Engineer: The target is shikimate kinase from Anthocerotibacteraceae: MLKNSNVYLIGMMGAGKTAVGRLLARRLGYQFFDTDTVMKQATGQTITQLFAQGEASFRALETQVLQQLAPYPRLVVATGGGIVLARENWAQLHSGLVVWLDAPVDLLWQRVSPDIEARPLAQAGLEHFTQMFNQRVSLYRQADVIIDGAGSVEEVCIRTLQGIQERIEQDRPYIEEHLGR

The starting binder is a nanobody, numbered sequentially along its chain: DVQLVESGGGSVQAGGSLRLSCAASGKTFSIRIMGWFRQAPGKEREGVAAGYLASGVTYYADSVKGRFTVSLDNAENTVYLQMNSLKPEDTALYYCAASKALLAIPGRWPPFDYWGQGTQVTVSS

This is the structural model for those sequences.
């Protein structure tokens, strides 16, 4: 049983965290939040504007948002692609179930490139985008559940529900297994 | 450190309108959310509406959605509550509140750090 635990979606830009997260929240009867949206609402600034004021202050605000969301039960939280970079964020992520929406870097690139004029980091090209992914992949692998993010939002949501259930079954009390039946 | 002063309460007949205002003064630099709560006699205090000062994004309790409008003036650290189509069950002491929190969740409001003394709204049938 998920038992009202929060679900945190991690992964690169283009992974579908917001779209899948909204559907997942509806299926679970949970509320949906996106950490970038909370930061924008609280400050009245875009993510680009916040980052331009200094990465350290951006990461501090991001950590504060996560800290304020974590005490609430029954949330699906879509996180920014860099949420995994600050070690202190993992204390909050571990309070719930961490799901990595994984996809081949070429697929991620296809999903972000239509908006390339609005995305300076994407304008540096596929090679830079791939390097950014490779630098983060070992952190994403620390997720509790890894989900193939390819396909429709509905298909990915179904895989996510199944992956969550399988992970909960793996964590069943050892006593049940050793008591036989 | 932060003081909240409400005004605009009063008596009105059902179907009428009232506009409440609340200004924050003092060390207001950390306030991100302002909003309104109400308490009817013999009932628990409940959240009515709130909004982010910086972005103007607003949130409402289901019981007032479509009838009440909250608006914010970031430059003056002031929140307003326009109450239309008032009903006798809206009769309550209305409190202004302010929070340093980064988020507001309707029905599961964050802690509010500062509170006004309240202004009475009475709706007669």
């Amino acid at each position: 049983m998920l038992k009202n635990s929060n679900v945190y979606l991690i992964g690169m830009m283009g992974a579908g965290k917001t779209a899948v997260g909204r559907l997942l929240a509806r299926r679970l009867g949970y509320q949906f939040f996106d950490t970038d949206t909370v930061m924008k609402q609280a400050t009245g600034q875009t993510i680009t504007q916040l980052f331009a004021q200094g990465e350290a202050s951006f990461r501090a605000l991001e950590t504060q948002v996560l800290q304020q969301l974590a005490p609430y039960p029954r949330l699906v939280v879509a996180t920014g692609g860099g949420i995994v970079l600050a070690r202190e964020n993992w204390a909050q992520l571990h309070s719930g179930l961490v799901v990595w929406l994984d996809a081949p870097v070429d697929l991620l690139w296809q999903r972000v490139s239509p908006d390339i004029e609005a995305r300076p980091l994407a304008q540096a090209g596929l090679e830079h985008f791939t390097q950014m992914f490779n630098q983060r992949v070992s952190l994403y692998r620390q997720a509790d559940v890894i989900i193939d993010g390819a396909g429709s939002v509905e298909e990915v949501c179904i895989r996510t529900l199944q992956g969550i259930q399988e992970r909960i079954e793996q964590d069943r009390p050892y006593i049940e297994e050793h008591l036989g039946r | 450190d932060v003081q909240l002063v409400e005004s605009g309460g009063g008596s009105v007949q059902a179907g009428g309108s009232l506009r409440l205002s609340c200004a924050a003064s003092g060390k207001t630099f950390s306030i991100r959310i302002m909003g309104w709560f109400r308490q009817a006699p013999g009932k628990e205090r409940e959240g009515v509406a709130a909004g982010y000062l910086a972005s103007g994004v607003t949130y409402y309790a289901d019981s007032v959605k479509g009838r009440f409008t909250v608006s914010l003036d970031n430059a003056e650290n002031t929140v307003y509550l326009q109450m239309n189509s008032l009903k006798p069950e809206d009769t309550a002491l209305y409190y202004c509140a302010a929070s340093k929190a980064l988020l507001a969740i309707p029905g599961r409001w964050p802690p509010f750090d500062y509170w006004g003394q309240g202004t009475q709204v009475t709706v007669s049938s």

Analyst: Every structure and binding outcome here is computed rather than measured.

Engineer: What does p.Leu103Asp do in the binder's CDR3?

Analyst: The modelled interface deteriorates sharply. Leu103 rests against the target's helical Gln68 and Leu69, but with aspartate the complex cannot be predicted reliably. Burying a charge beside a hydrocarbon side chain probably costs too much. The starting design remains the parent sequence.

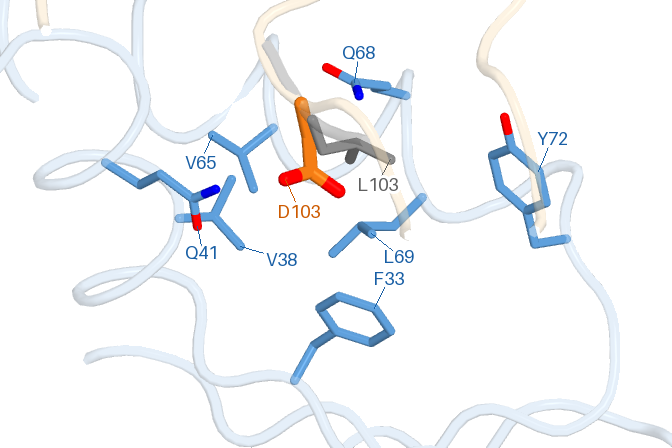
Binder mutation p.Leu103Asp near target Gln68 and Leu69, with the old side chain gray, the new one orange and target residues blue. These views use one predicted model apiece and draw its polar contacts as dashes; a bond that most other predictions lack is treated as absent in the text.

Engineer: And p.Ala54Gly, in CDR2?

Analyst: It is expected to reduce affinity, so it is dropped. Alanine sits against target Thr43, whereas glycine only grazes Gln41 through Gly44. Binder Tyr59 and Arg108 also lose hydrogen bonds to target Gln41 and Gln31, and CDR3 exchanges some contacts. The methyl group may help seat CDR2 at the end of the target helix.

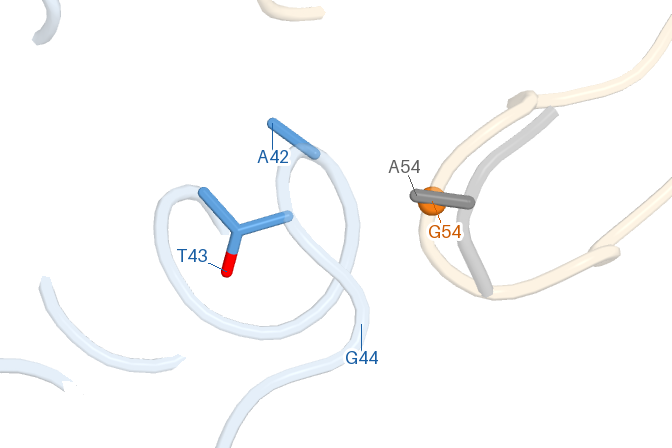
Binder mutation p.Ala54Gly beside target Ala42, Thr43 and Gly44.

Engineer: How does p.Leu102Ser fare?

Analyst: The modelled interface deteriorates severely. Binder Leu102 nestles among target Ala42, Leu61, Gln64, Val65 and Gln68, and its backbone hydrogen-bonds to Gln68. Serine yields no dependable binding arrangement, presumably because it is too small and polar to fill that largely hydrophobic patch. Leucine stays.

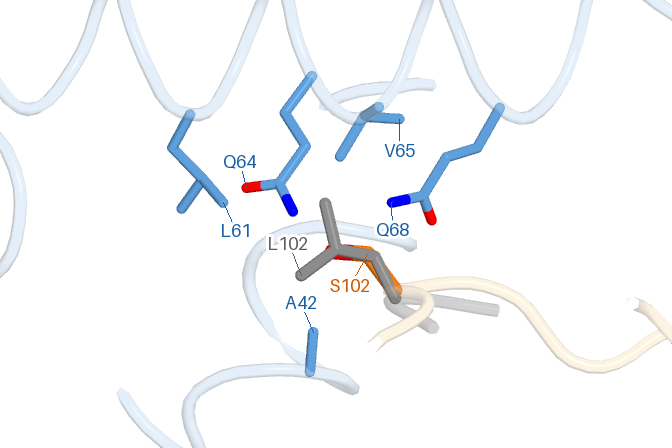
Binder mutation p.Leu102Ser among target Ala42, Leu61, Gln64, Val65 and Gln68.

Engineer: What about p.Leu103Ile?

Analyst: This is expected to enhance affinity, and it becomes the parent sequence. Isoleucine keeps leucine's contacts with target Gln68 and Leu69, while binder Pro106 gains a backbone hydrogen bond to target Gln31. Branching closer to the backbone may settle the loop while preserving its nonpolar surface.

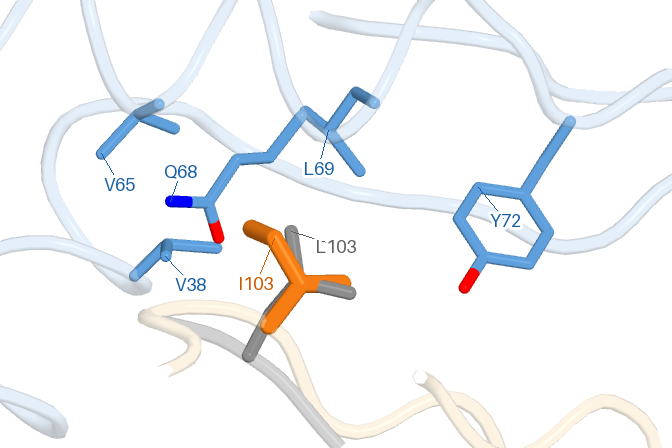
Binder mutation p.Leu103Ile near target Gln68, Leu69 and Tyr72.

Engineer: What happens with p.Ala101Ser?

Analyst: The modelled interface improves, and the mutation joins the parent sequence. Alanine at this CDR3 position hardly reaches target Gln68, but serine hydrogen-bonds to it. A hydroxyl plausibly suits the glutamine's polar amide while adding little bulk.

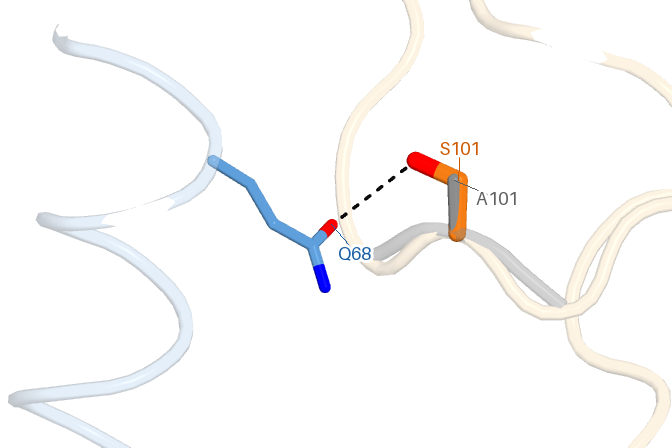
Binder mutation p.Ala101Ser beside target Gln68.

Engineer: And p.Phe29Ser, over in CDR1?

Analyst: Predicted affinity is essentially unchanged, so the parent sequence stands. Neither residue makes lasting contact with the target. Binder Tyr59 loses its hydrogen bond to target Gln41, which suggests that this bond matters little.

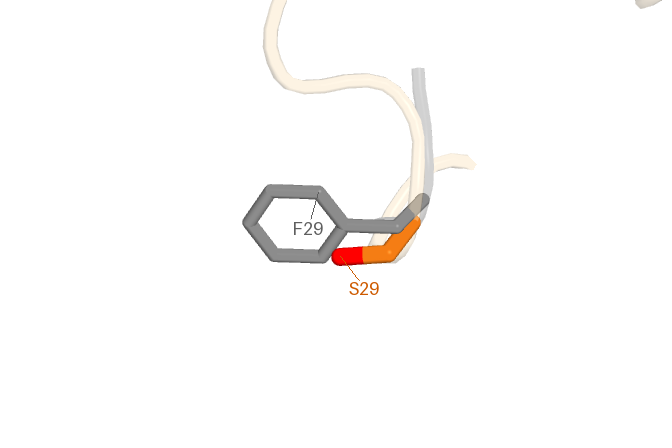
Binder mutation p.Phe29Ser, with no target residue near enough to draw.

Engineer: What comes of p.Val57Thr + p.Ala104Leu + p.Pro110Tyr?

Analyst: Together they are expected to enhance affinity, and all three enter the parent sequence. In CDR2, Thr57 lies against target Gln41 as valine does. In CDR3, Leu104, like alanine, only brushes target Phe33. Tyr110 leans on target Tyr72, which proline scarcely reaches. Binder Arg108 meanwhile leaves Tyr72 and gains a hydrogen bond to the backbone of target Arg74. Better coverage of the aromatic ring could help, but this round cannot credit any single mutation.

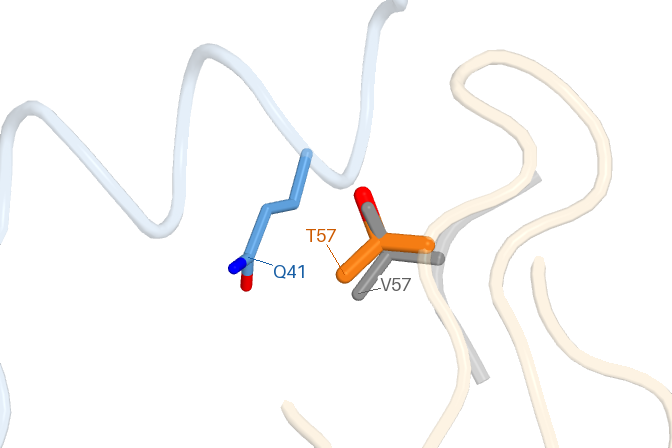
Binder mutation p.Val57Thr beside target Gln41.

Engineer: How does p.Pro106Asp compare with that parent sequence?

Analyst: A large reduction in affinity is expected, so proline stays. Aspartate retains the backbone hydrogen bond to target Gln31, but binder Arg108 loses its bonds to Gln31 and the Arg74 backbone. Proline's rigid ring may hold CDR3 in a shape that positions the arginine, or the new negative charge may draw the arginine away.

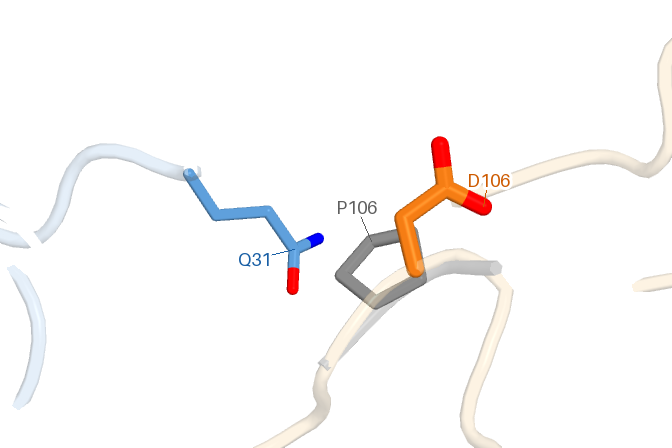
Binder mutation p.Pro106Asp beside target Gln31.

Engineer: What does p.Ala54Ser + p.Thr57Pro + p.Arg108Lys give?

Analyst: The modelled interface deteriorates greatly, and none is kept. Ser54 gives up alanine's close contact with target Thr43. Pro57 still meets target Gln41, but binder Ser55 loses its contact and hydrogen bond there, and binder Tyr52 leaves target Ala42. Lys108 rests on target Tyr72 without arginine's hydrogen bonds to Gln31 and the Pro73 and Arg74 backbones, yet remains near Arg74's positive charge. Binder Ile103 does pick up target Val38. Both loops seem disturbed, so the blame cannot be assigned to one mutation.

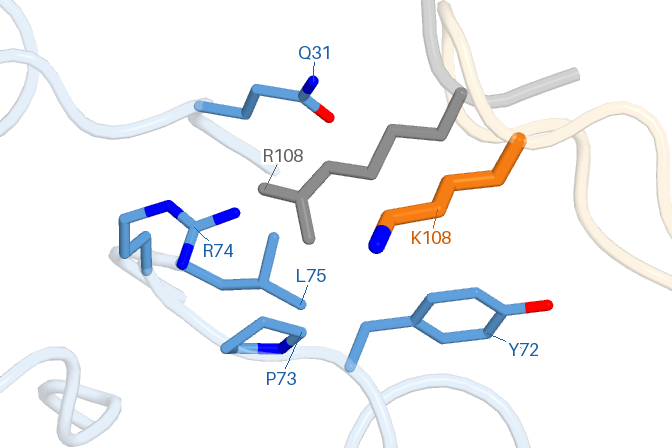
Binder mutation p.Arg108Lys near target Gln31, Tyr72, Pro73 and Arg74.

Engineer: And p.Tyr110Phe?

Analyst: The modelled interface holds about level, and tyrosine stays. Where binder Tyr110 leans on target Tyr72, Phe110 makes a backbone hydrogen bond to it instead. The hydroxyl at 110 appears dispensable.

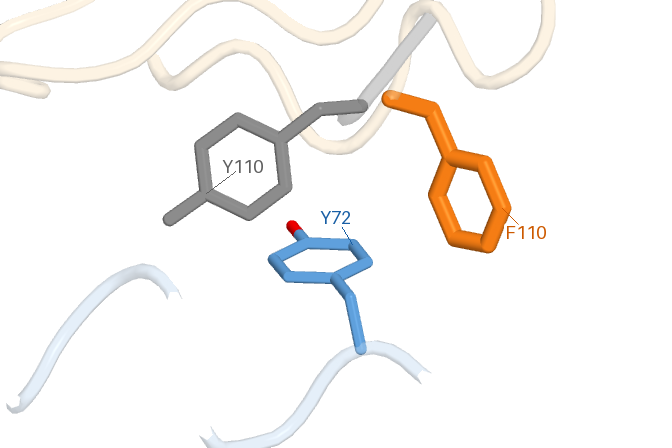
Binder mutation p.Tyr110Phe beside target Tyr72.

Engineer: What is the effect of p.Ile103Thr?

Analyst: Affinity is expected to fall, so it is not adopted. In the current parent sequence, Ile103 touches target Gln68, Leu69 and Tyr72. Threonine keeps the first two and adds a backbone hydrogen bond to Gln68, but loses Tyr72. It branches as isoleucine does, so the loss probably reflects its smaller, more polar side chain.

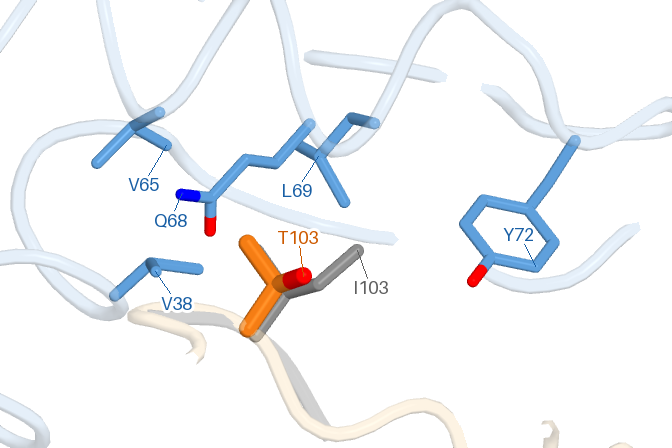
Binder mutation p.Ile103Thr near target Gln68, Leu69 and Tyr72.

Engineer: And p.Ile103Lys?

Analyst: The modelled interface deteriorates drastically, and isoleucine stays. Its contacts with target Gln68, Leu69 and Tyr72 give way to a complex too uncertain to interpret. Taken with the aspartate result, this suggests that the site rejects charge of either sign.

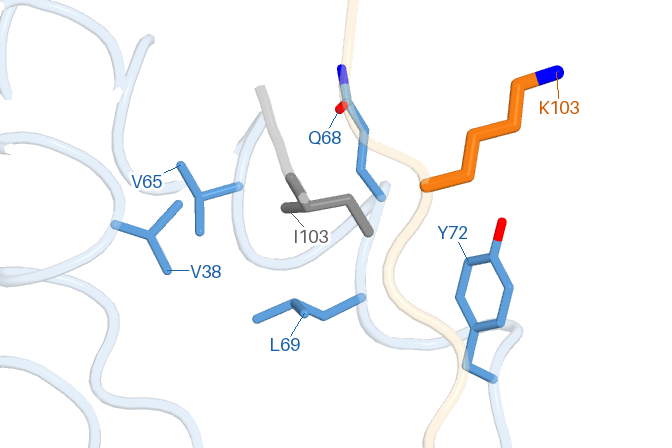
Binder mutation p.Ile103Lys, laid onto the parent sequence's pose, near target Gln68, Leu69 and Tyr72.

Engineer: How about p.Leu102Met?

Analyst: Expected affinity stays much the same, and leucine is retained. Methionine keeps target Ala42, Leu61 and Val65 and the backbone hydrogen bond to Gln68, trading close contact with Gln64 and Gln68 for Met39. Given the serine result, nonpolar bulk seems to matter more here than exact shape.

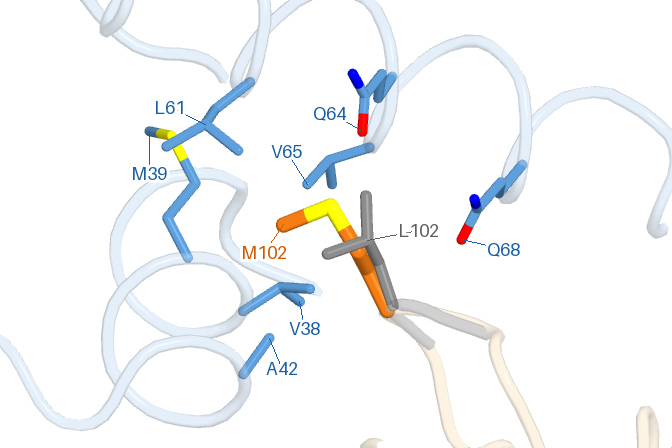
Binder mutation p.Leu102Met among target Met39, Ala42, Leu61 and Val65.

Engineer: What does p.Tyr59Ile do in CDR2?

Analyst: The modelled interface neither improves nor deteriorates appreciably, so the parent sequence stands. Tyrosine's hydrogen bond to target Gln41 disappears, and isoleucine makes no consistent contact. Binder Arg108 also loses its bond to the target's Arg74 backbone, and binder Tyr110 its contact with target Tyr72. The contacts do not explain why these losses cost so little.

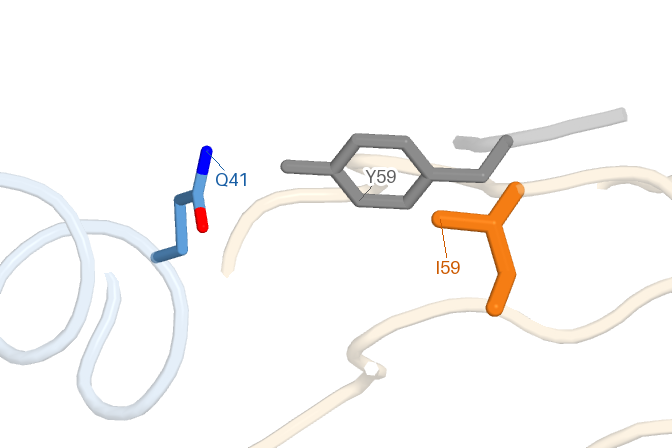
Binder mutation p.Tyr59Ile near target Gln41.

Engineer: And p.Tyr110Arg?

Analyst: No real shift in affinity is predicted, and it is not carried forward. Arginine lies against target Tyr72 as tyrosine does, and also hydrogen-bonds to it. Charge seems acceptable here, perhaps because the position stays partly exposed to water.

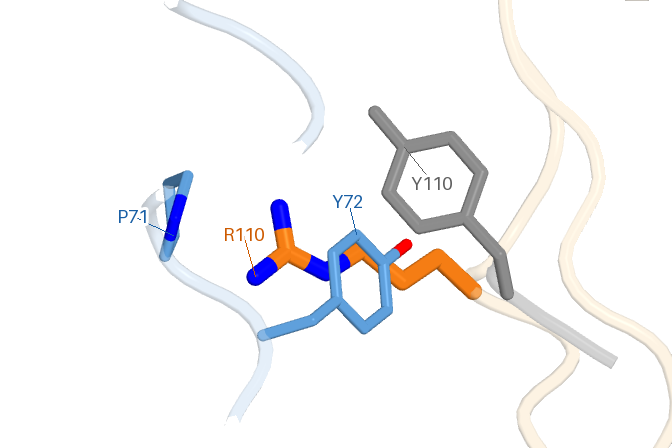
Binder mutation p.Tyr110Arg near target Pro71 and Tyr72.

Engineer: What about p.Tyr110Met?

Analyst: The modelled interface is about as good as before, and tyrosine remains. Methionine takes over the contact with target Tyr72, again suggesting that an aromatic ring is optional at 110.

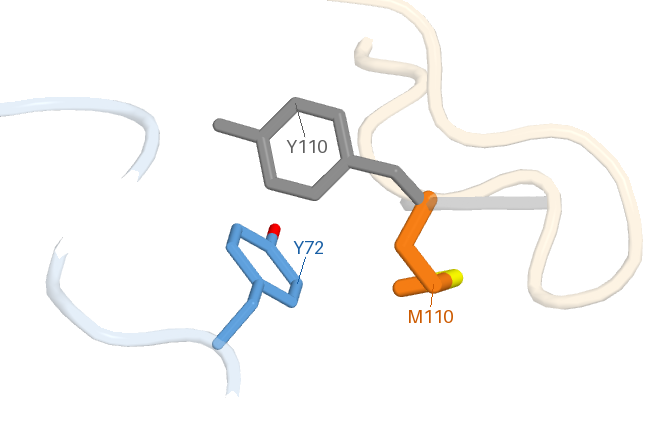
Binder mutation p.Tyr110Met beside target Tyr72.

Engineer: What follows from p.Ala54Gly + p.Leu102Lys + p.Arg108Leu?

Analyst: The combination is expected to reduce affinity steeply and is discarded. No trustworthy placement emerges, so new contacts cannot be read. Glycine removes the methyl group facing target Thr43, lysine brings charge to the patch around Leu61 and Val65, and leucine cannot reproduce arginine's hydrogen bonds to Gln31 and the nearby loop. Glycine is unfavorable alone in an earlier round, but the other two are not isolated.

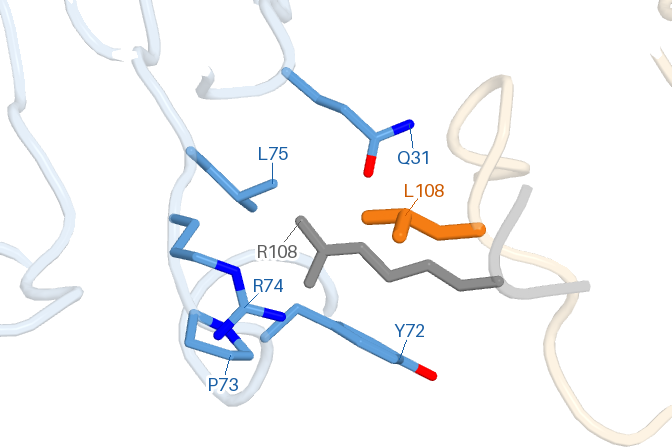
Binder mutation p.Arg108Leu, laid onto the parent sequence's pose, near target Gln31, Pro73 and Arg74.

Engineer: Which design comes out best overall?

Analyst: The one carrying p.Val57Thr + p.Ala101Ser + p.Leu103Ile + p.Ala104Leu + p.Pro110Tyr. Its modelled interface is confidently predicted and improves greatly on the start. Its sequence is: DVQLVESGGGSVQAGGSLRLSCAASGKTFSIRIMGWFRQAPGKEREGVAAGYLASGTTYYADSVKGRFTVSLDNAENTVYLQMNSLKPEDTALYYCAASKSLILIPGRWYPFDYWGQGTQVTVSS

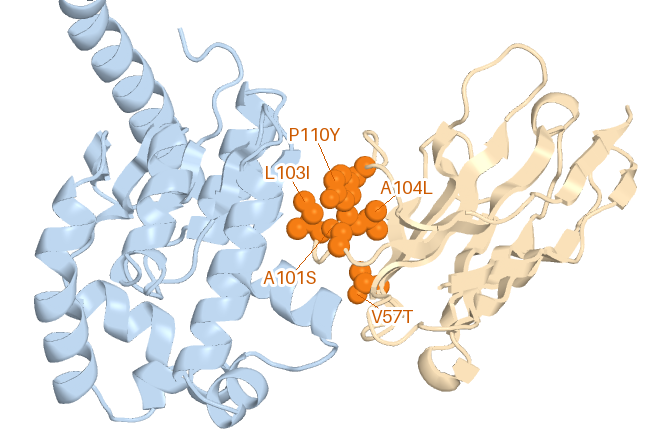
The final complex, with the target pale blue, the binder pale orange and side chains that differ from the start as orange spheres.

Engineer: So what does this target want from a binder?

Analyst: The predictions favor a hydrophobic CDR3 core with polar contacts around it. Binder position 102 wants leucine or methionine against target Ala42, Leu61 and Val65. Position 103 does best with isoleucine against Gln68, Leu69 and Tyr72. Binder Ile105 covers target Phe33 and Tyr72, though it is never varied.

Around that core, they favor serine at 101 for hydrogen bonding to target Gln68, and proline at 106. Arg108 seems worth keeping for its bonds to target Gln31 and the Pro73 and Arg74 backbones, despite the nearby like charge, although it is only replaced alongside other mutations. In CDR2, alanine is preferred to glycine at 54, while Tyr52, Ser55 and Thr57 gather around target Gln41. Positions 29 and 59 tolerate the substitutions tried, and 110 accepts varied large side chains beside target Tyr72.

The predictions argue against charge or added polarity at 103, a small polar residue at 102, aspartate at 106, and removing the methyl group at 54.